The site on this HEPN domain-containing protein from Azospirillum poses a mixed chemical problem. Its helices and loops offer greasy side chains, charged groups and stretches of backbone side by side, and a binder must make up for the water it displaces from every polar group it covers. Here an 83-residue minibinder changes one swap at a time, and each variant is compared with the template, the best design so far. All structures and binding effects are model predictions, not experimental findings.

Target sequence: MRPATSESSSMAGEALLAWIRVADLDIKAIRNNLFGPDPTADIAAYHCQQAAEKLVKALLLAADIHPPKTHDIEALVDRLPNGHPLLPLIAPLGRFTEFVTSARYPGPDPFADVSSGLSIADVASWLAEIQGVRAEIVRFLEVSP

Starting binder: MTFKSPQELQDYLRSLSLEESFAEVNRIIGNPDSFSLDDDKDMNTSPSAIEVLRREGDEAFERGDLATAAIAYVLANAAEARR

Predicted starting complex, target first:
């Protein structure tokens, strides 16, 4: 029989690390869609949502909370206990939920009722925010993804 | 630190080496791991991409978002250095 603390930490630790590693793939995609040869800020913003969702799911697993199958980051954050030390850092990530649907392409009438696409600088600032959240999660959990 | 114009912020960031300017942006954001030079190897360095970044920096500055403005200007400077 495996010791409960050691075995539980190892299994939860591997699942948590897996979520951080797939979030890292989305972070790479943000960079590629902002700074690569064919920049697309709307696609970069979609990957901001994906990265944030996976980072919050990693944090839920670390808290022994099963992450639900949802893209709603506010709902995921709400699963953390009130007073969780990282809550002020991760709660703003909920605003990225709106990018889960690819609504960042031009409509048939560019002057109708939608402002132009996203600013590269704004999405770059979101990349910086997400990388900071990732770093703080890793530091808080004392893990090596 | 306060800046009275977009040009003042740009001049300050240009007075730094590129490495120092990324570190300064990370300090302004409050996260030392946000940006690094190694992640910029495949940047779009076209003159139009650089002009977009500078315009977006000016717009962020005008709305009072100094962090986004600094990010935009440092990225423009990095792209320009790679030309």
């Amino acid at each position: 029989m495996r010791p409960a603390t050691s075995e539980s930490s190892s299994m939860a630790g591997e699942a948590l690390l897996a979520w951080i590693r797939v979030a890292d793939l989305d972070i790479k995609a943000i960079r590629n869609n902002l700074f690569g040869p064919d920049p697309t800020a709307d696609i970069a913003a979609y990957h901001c949502q994906q990265a944030a969702e996976k980072l919050v799911k990693a944090l839920l697993l670390a808290a022994d909370i099963h992450p639900p199958k949802t893209h709603d980051i506010e709902a995921l954050v709400d699963r953390l206990p009130n007073g969780h030390p990282l809550l002020p850092l991760i709660a703003p990530l909920g605003r990225f939920t709106e990018f889960v649907t690819s609504a960042r392409y031009p409509g048939p009438d560019p002057f109708a009722d939608v402002s132009s696409g996203l600013s590269i600088a704004d999405v770059a600032s979101w990349l910086a925010e997400i990388q900071g959240v990732r770093a703080e999660i890793v530091r808080f959990l004392e893990v090596s993804p | 630190m306060t800046f009275k114009s977009p040009q003042e912020l740009q001049d300050y960031l240009r007075s730094l080496s590129l490495e120092e300017s990324f570190a300064e942006v990370n300090r302004i954001i409050g996260n030392p791991d946000s940006f690094s030079l190694d992640d910029d190897k495949d940047m779009n360095t076209s003159p139009s991409a650089i002009e977009v970044l500078r315009r977006e920096g000016d717009e962020a500055f005008e709305r009072g978002d100094l962090a986004t403005a600094a990010i935009a200007y440092v990225l423009a400077n990095a792209a320009e250095a790679r030309r």

## Variant 1: A49M

Q: Binder Ala49, in helix 4, has no steady contact with the target. Would you expect A49M to loosen the binder's hold?

A: No, the predicted hold is far tighter, and this becomes the template. Met49 rests against target Ile120, probably covering greasy surface that alanine cannot reach. Binder Asn44 also gains a hydrogen bond to the backbone of target Gly36.

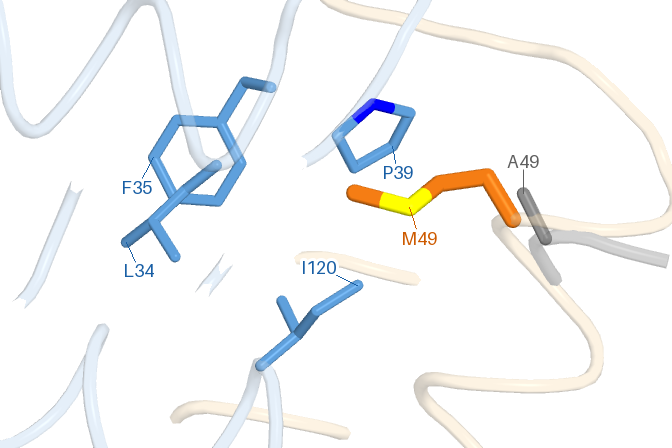
A49M, with the old side chain gray, the new one orange, and target Leu34, Phe35, Pro39 and Ile120 blue. These views use one predicted model apiece and draw its polar contacts as dashes; the text counts only contacts that most of the models share.

## Variant 2: A72G

Q: Binder Ala72, in helix 5, grazes target Ala121. With A72G, would the complex be more or less stable?

A: About equally stable in the model, so the template stays. Gly72 still grazes the same residue, suggesting that the methyl group contributes little.

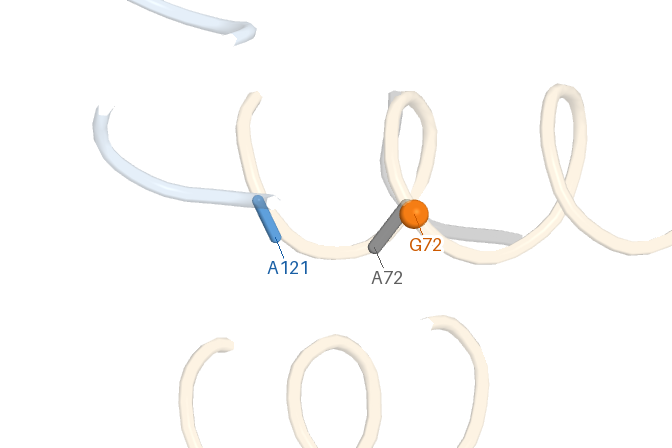
A72G beside target Ala121.

## Variant 3: L53N

Q: Binder Leu53, in helix 4, lightly touches target Ile120. Does L53N bring stronger binding?

A: No, predicted binding weakens sharply, and the binder cannot be placed reliably. A polar amide may be costly beside isoleucine, or the leucine may support the binder's own fold.

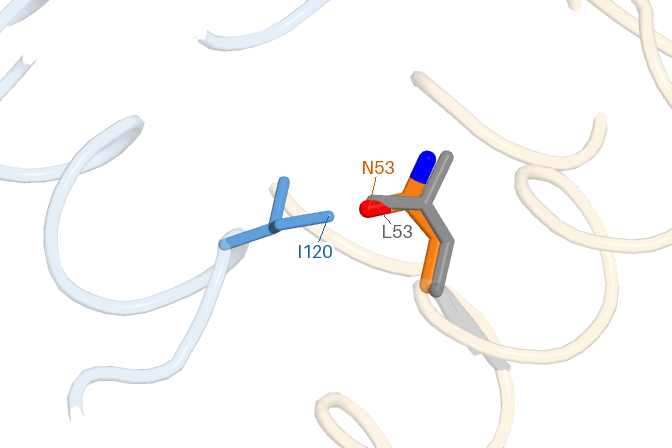
L53N laid onto the template's pose, near target Ile120.

## Variant 4: N44L

Q: Binder loop residue Asn44 hydrogen-bonds to the backbone of target Phe35 and Gly36. Would you expect N44L to loosen the hold?

A: Yes, the modelled hold is far looser. Leu44 only brushes target Gly36, Pro37 and Pro39, and both bonds disappear. Leucine is similar in size but lacks the amide, which likely fastens the two loops together.

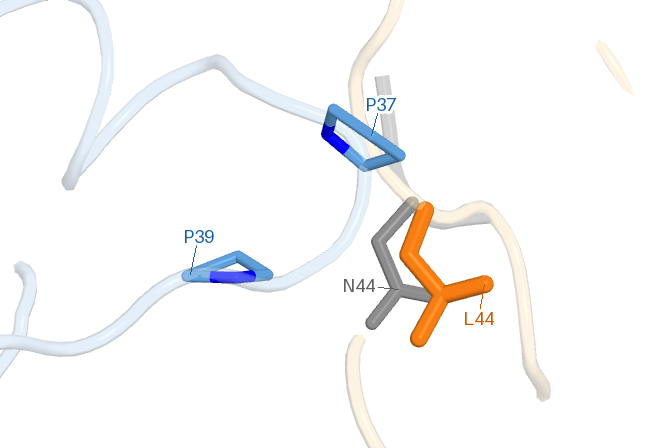
N44L near target Pro37 and Pro39, with the old binder laid onto the new pose.

## Variant 5: S34D

Q: Binder loop residue Ser34 lies against target Ala128, and its backbone hydrogen-bonds to target Gln131. Would S34D make the complex more or less stable?

A: Less stable, by prediction. Asp34 keeps the bond but leans on target Gln131 instead of Ala128. A carboxylate probably sits less comfortably than a small, neutral serine against that nonpolar spot.

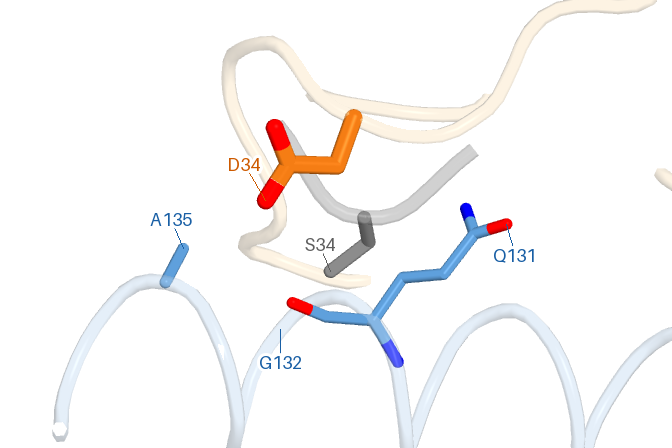
S34D near target Gln131, Gly132 and Ala135, with the old binder laid onto the new pose.

## Variant 6: E56Q

Q: Binder Glu56, in helix 4, contacts target Ser119 and Ile120 and hydrogen-bonds to the backbone of Ile120 and Ala121. Does E56Q strengthen binding?

A: No, computed binding roughly matches the template, which stays. Gln56 keeps both bonds and adds one to target Ser119. Backbone NH groups at the start of a helix welcome an oxygen acceptor, and here a neutral one apparently serves.

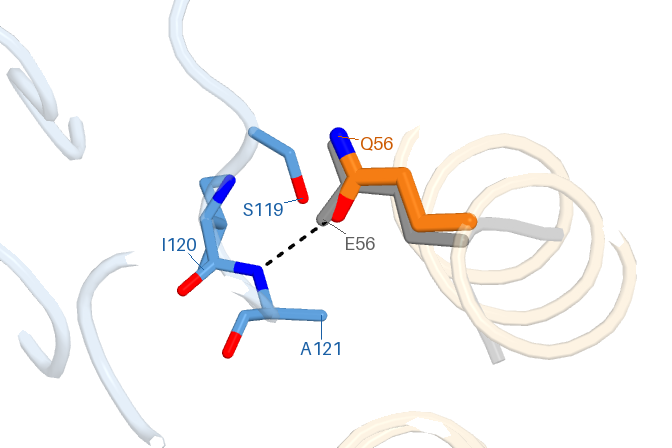
E56Q beside target Ser119, Ile120 and Ala121.

## Variant 7: E56L

Q: Would you expect E56L, replacing that same glutamate at target Ile120 and Ala121, to loosen the hold?

A: Yes, the predicted hold loosens drastically, and no dependable arrangement emerges. Leucine's side chain cannot accept hydrogen bonds, so it presumably leaves the target's backbone without a partner.

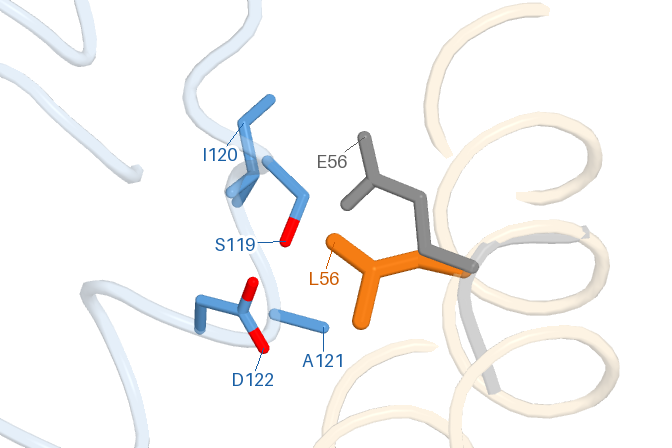
E56L laid onto the template's pose, near target Ser119, Ile120, Ala121 and Asp122.

## Variant 8: M49R

Q: Binder Met49 rests on target Ile120. If M49R went in, would the complex be more or less stable?

A: Less stable in the model. Arg49 reaches both Pro39 and Ile120 on the target, but its charged tip likely suits these nonpolar neighbors less well than methionine does.

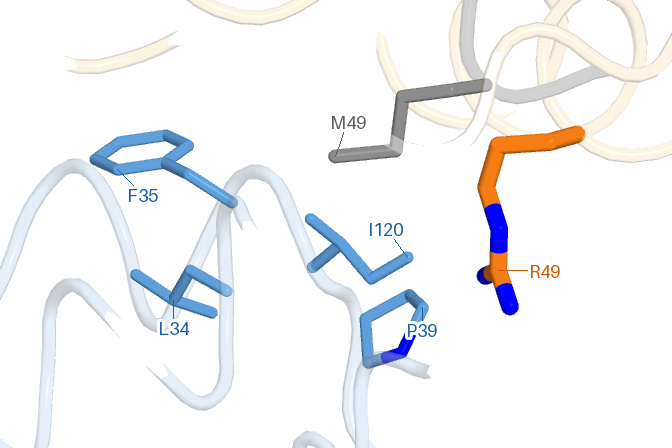
M49R among target Leu34, Phe35, Pro39 and Ile120.

## Variant 9: V52Q

Q: Binder Val52, in helix 4, makes glancing contact with target Ile120. Does V52Q bring stronger binding?

A: Yes, stronger binding is predicted, and the template now carries A49M+V52Q. Gln52 still only skims target Ile120, so its own contacts do not explain the gain. Elsewhere, binder Ile29 meets target Ala128, binder Phe35 meets target Phe35, and binder Asp33 loses its salt bridge to target Arg139. The interface may settle differently, though similar shifts accompany E56Q without benefit.

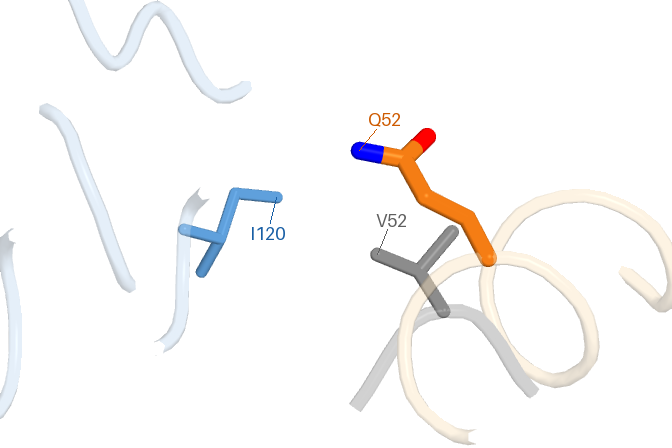
V52Q beside target Ile120.

## Variant 10: I71D

Q: Binder Ile71, in helix 5, sits against target Ala124 and Ser125. Would you expect I71D to loosen the hold?

A: Yes, the computed hold is much looser, and the binder's placement becomes uncertain. Aspartate probably removes a hydrophobic contact while forcing a charge against the target helix.

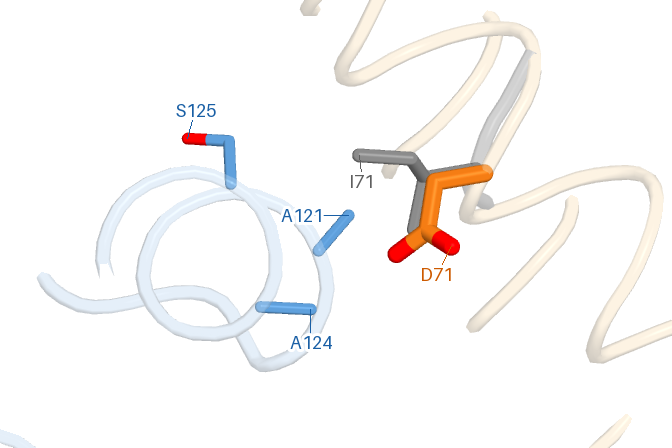
I71D laid onto the template's pose, near target Ala121, Ala124 and Ser125.

## Variant 11: E56N

Q: Binder Glu56 still bonds to the backbone of target Ile120 and Ala121. Would E56N leave the complex more or less stable?

A: Far less stable by prediction, with no trustworthy bound structure. Asparagine has the same amide as the tolerated glutamine but is one carbon shorter, so it likely cannot reach the backbone.

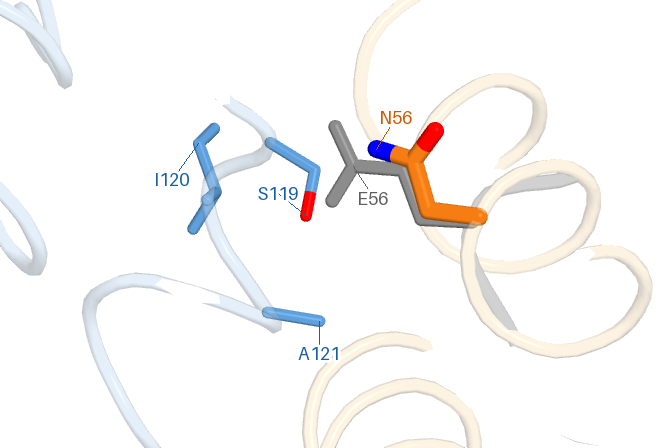
E56N laid onto the template's pose, near target Ser119, Ile120 and Ala121.

## Variant 12: M49W

Q: In the current template, binder Met49 touches target Pro39 and Ile120. Does M49W strengthen binding?

A: No, modelled binding weakens. Trp49 touches the same pair, so the difference may be one of shape: flexible methionine can adapt where a broad, rigid ring cannot.

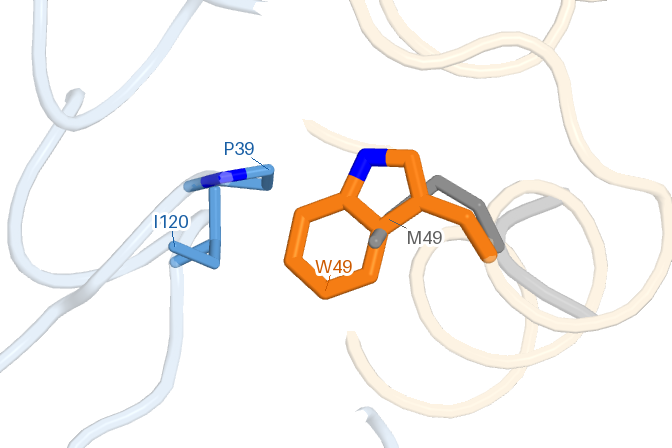
M49W beside target Pro39 and Ile120.

## Variant 13: N44V

Q: Binder Asn44 now hydrogen-bonds to the backbone of target Gly36 and Pro37 and leans on that proline. Would you expect N44V to loosen the hold?

A: Yes, it loosens in the prediction. Val44 keeps the proline contact but neither bond, and nonpolar contact alone seems a poor replacement.

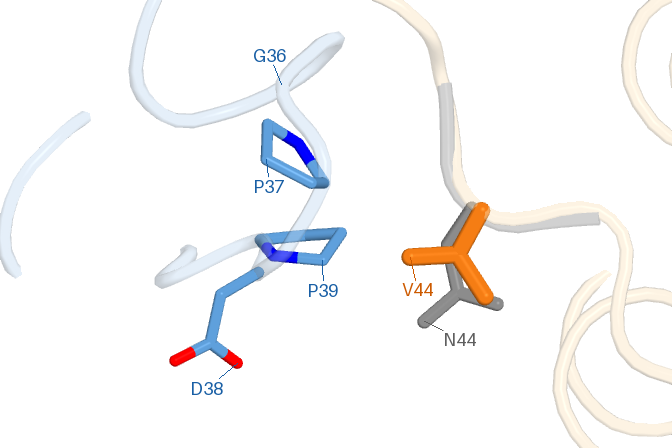
N44V beside target Gly36, Pro37, Asp38 and Pro39.

## Variant 14: N44Y

Q: N44Y replaces the same asparagine at target Gly36 and Pro37 with an aromatic residue. Would the complex be more or less stable?

A: Less stable, as computed. Tyr44 lies against target Phe35 and Pro39 but loses the hydrogen bonds. As with leucine and valine, the missing amide is the likely cost.

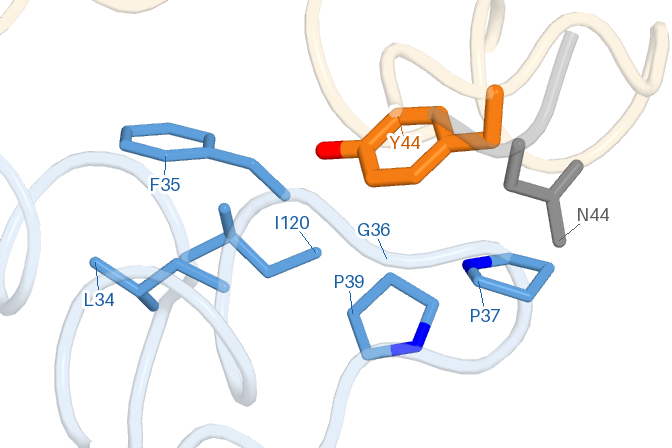
N44Y among target Phe35, Gly36, Pro37 and Pro39.

## Variant 15: D42R

Q: Binder loop residue Asp42 skirts target Phe35, Gly36 and Pro37. Does reversing its charge with D42R bring stronger binding?

A: No, predicted binding is about level, and the template stays. Arg42 hydrogen-bonds to target Asn32, but that may simply replace an equally good bond to water.

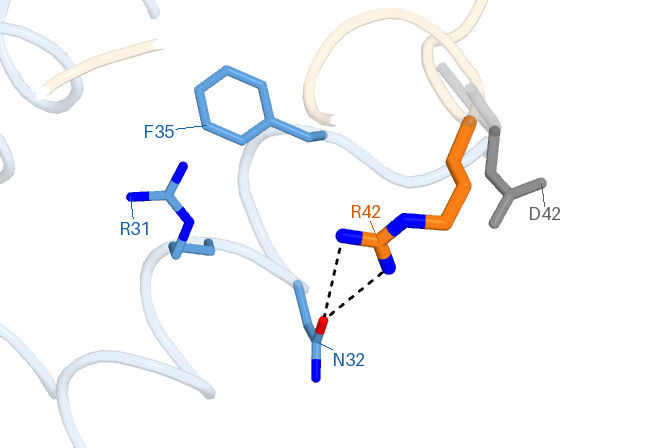
D42R near target Arg31, Asn32 and Phe35.

## Variant 16: M43T

Q: Binder loop residue Met43 shares a backbone-to-backbone hydrogen bond with target Phe35. Would you expect M43T to loosen the hold?

A: Yes, the modelled hold loosens greatly. Thr43 loses the bond and scarcely reaches target Phe35, whose backbone pairs with binder Asn44 instead. Binder Phe35 also loses contact with that target residue. Threonine branches close to the backbone and may reshape the loop.

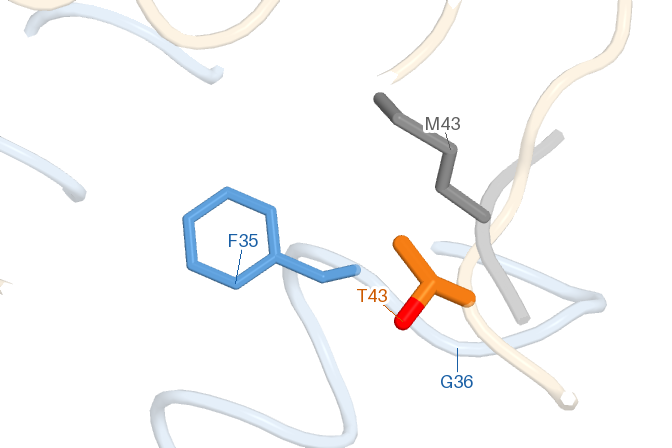
M43T beside target Phe35 and Gly36.

## What the target wants

The best design is A49M+V52Q. It has a confidently modelled interface and is predicted to bind far better than the start.

Final binder: MTFKSPQELQDYLRSLSLEESFAEVNRIIGNPDSFSLDDDKDMNTSPSMIEQLRREGDEAFERGDLATAAIAYVLANAAEARR

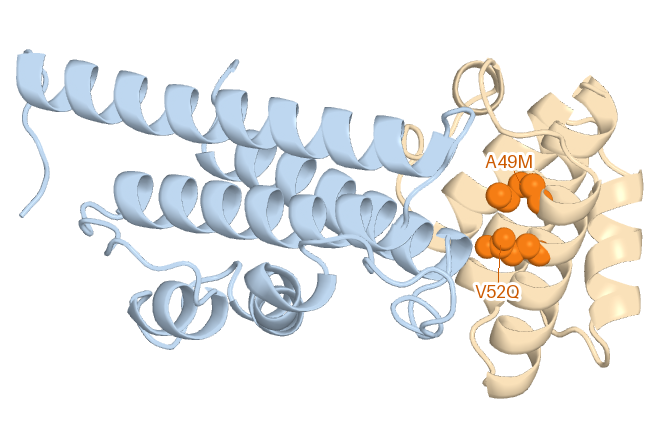
The whole final complex, with the target pale blue, the binder pale orange and the side chains changed by A49M+V52Q as orange spheres.

The predictions favor well-fitted hydrophobic side chains on the binder's helices: methionine at 49 against target Pro39 and Ile120, leucine at 53 beside target Ile120, and isoleucine at 71 against target Ala124 and Ser125. They disfavor alanine, arginine or tryptophan at 49, asparagine at 53 and aspartate at 71. Glutamine beats valine at binder position 52, for unclear reasons.

They also favor polar partners for the target's backbone. Binder position 56 appears to need an acceptor with the reach of glutamate or glutamine, and does badly with a shorter or purely greasy side chain. In the binder's loops, the predictions favor keeping Ser34, Met43 and Asn44, and avoiding a hydrophobic or aromatic replacement for that asparagine. Binder positions 42 and 72 tolerate the swaps tried, with no clear predicted gain.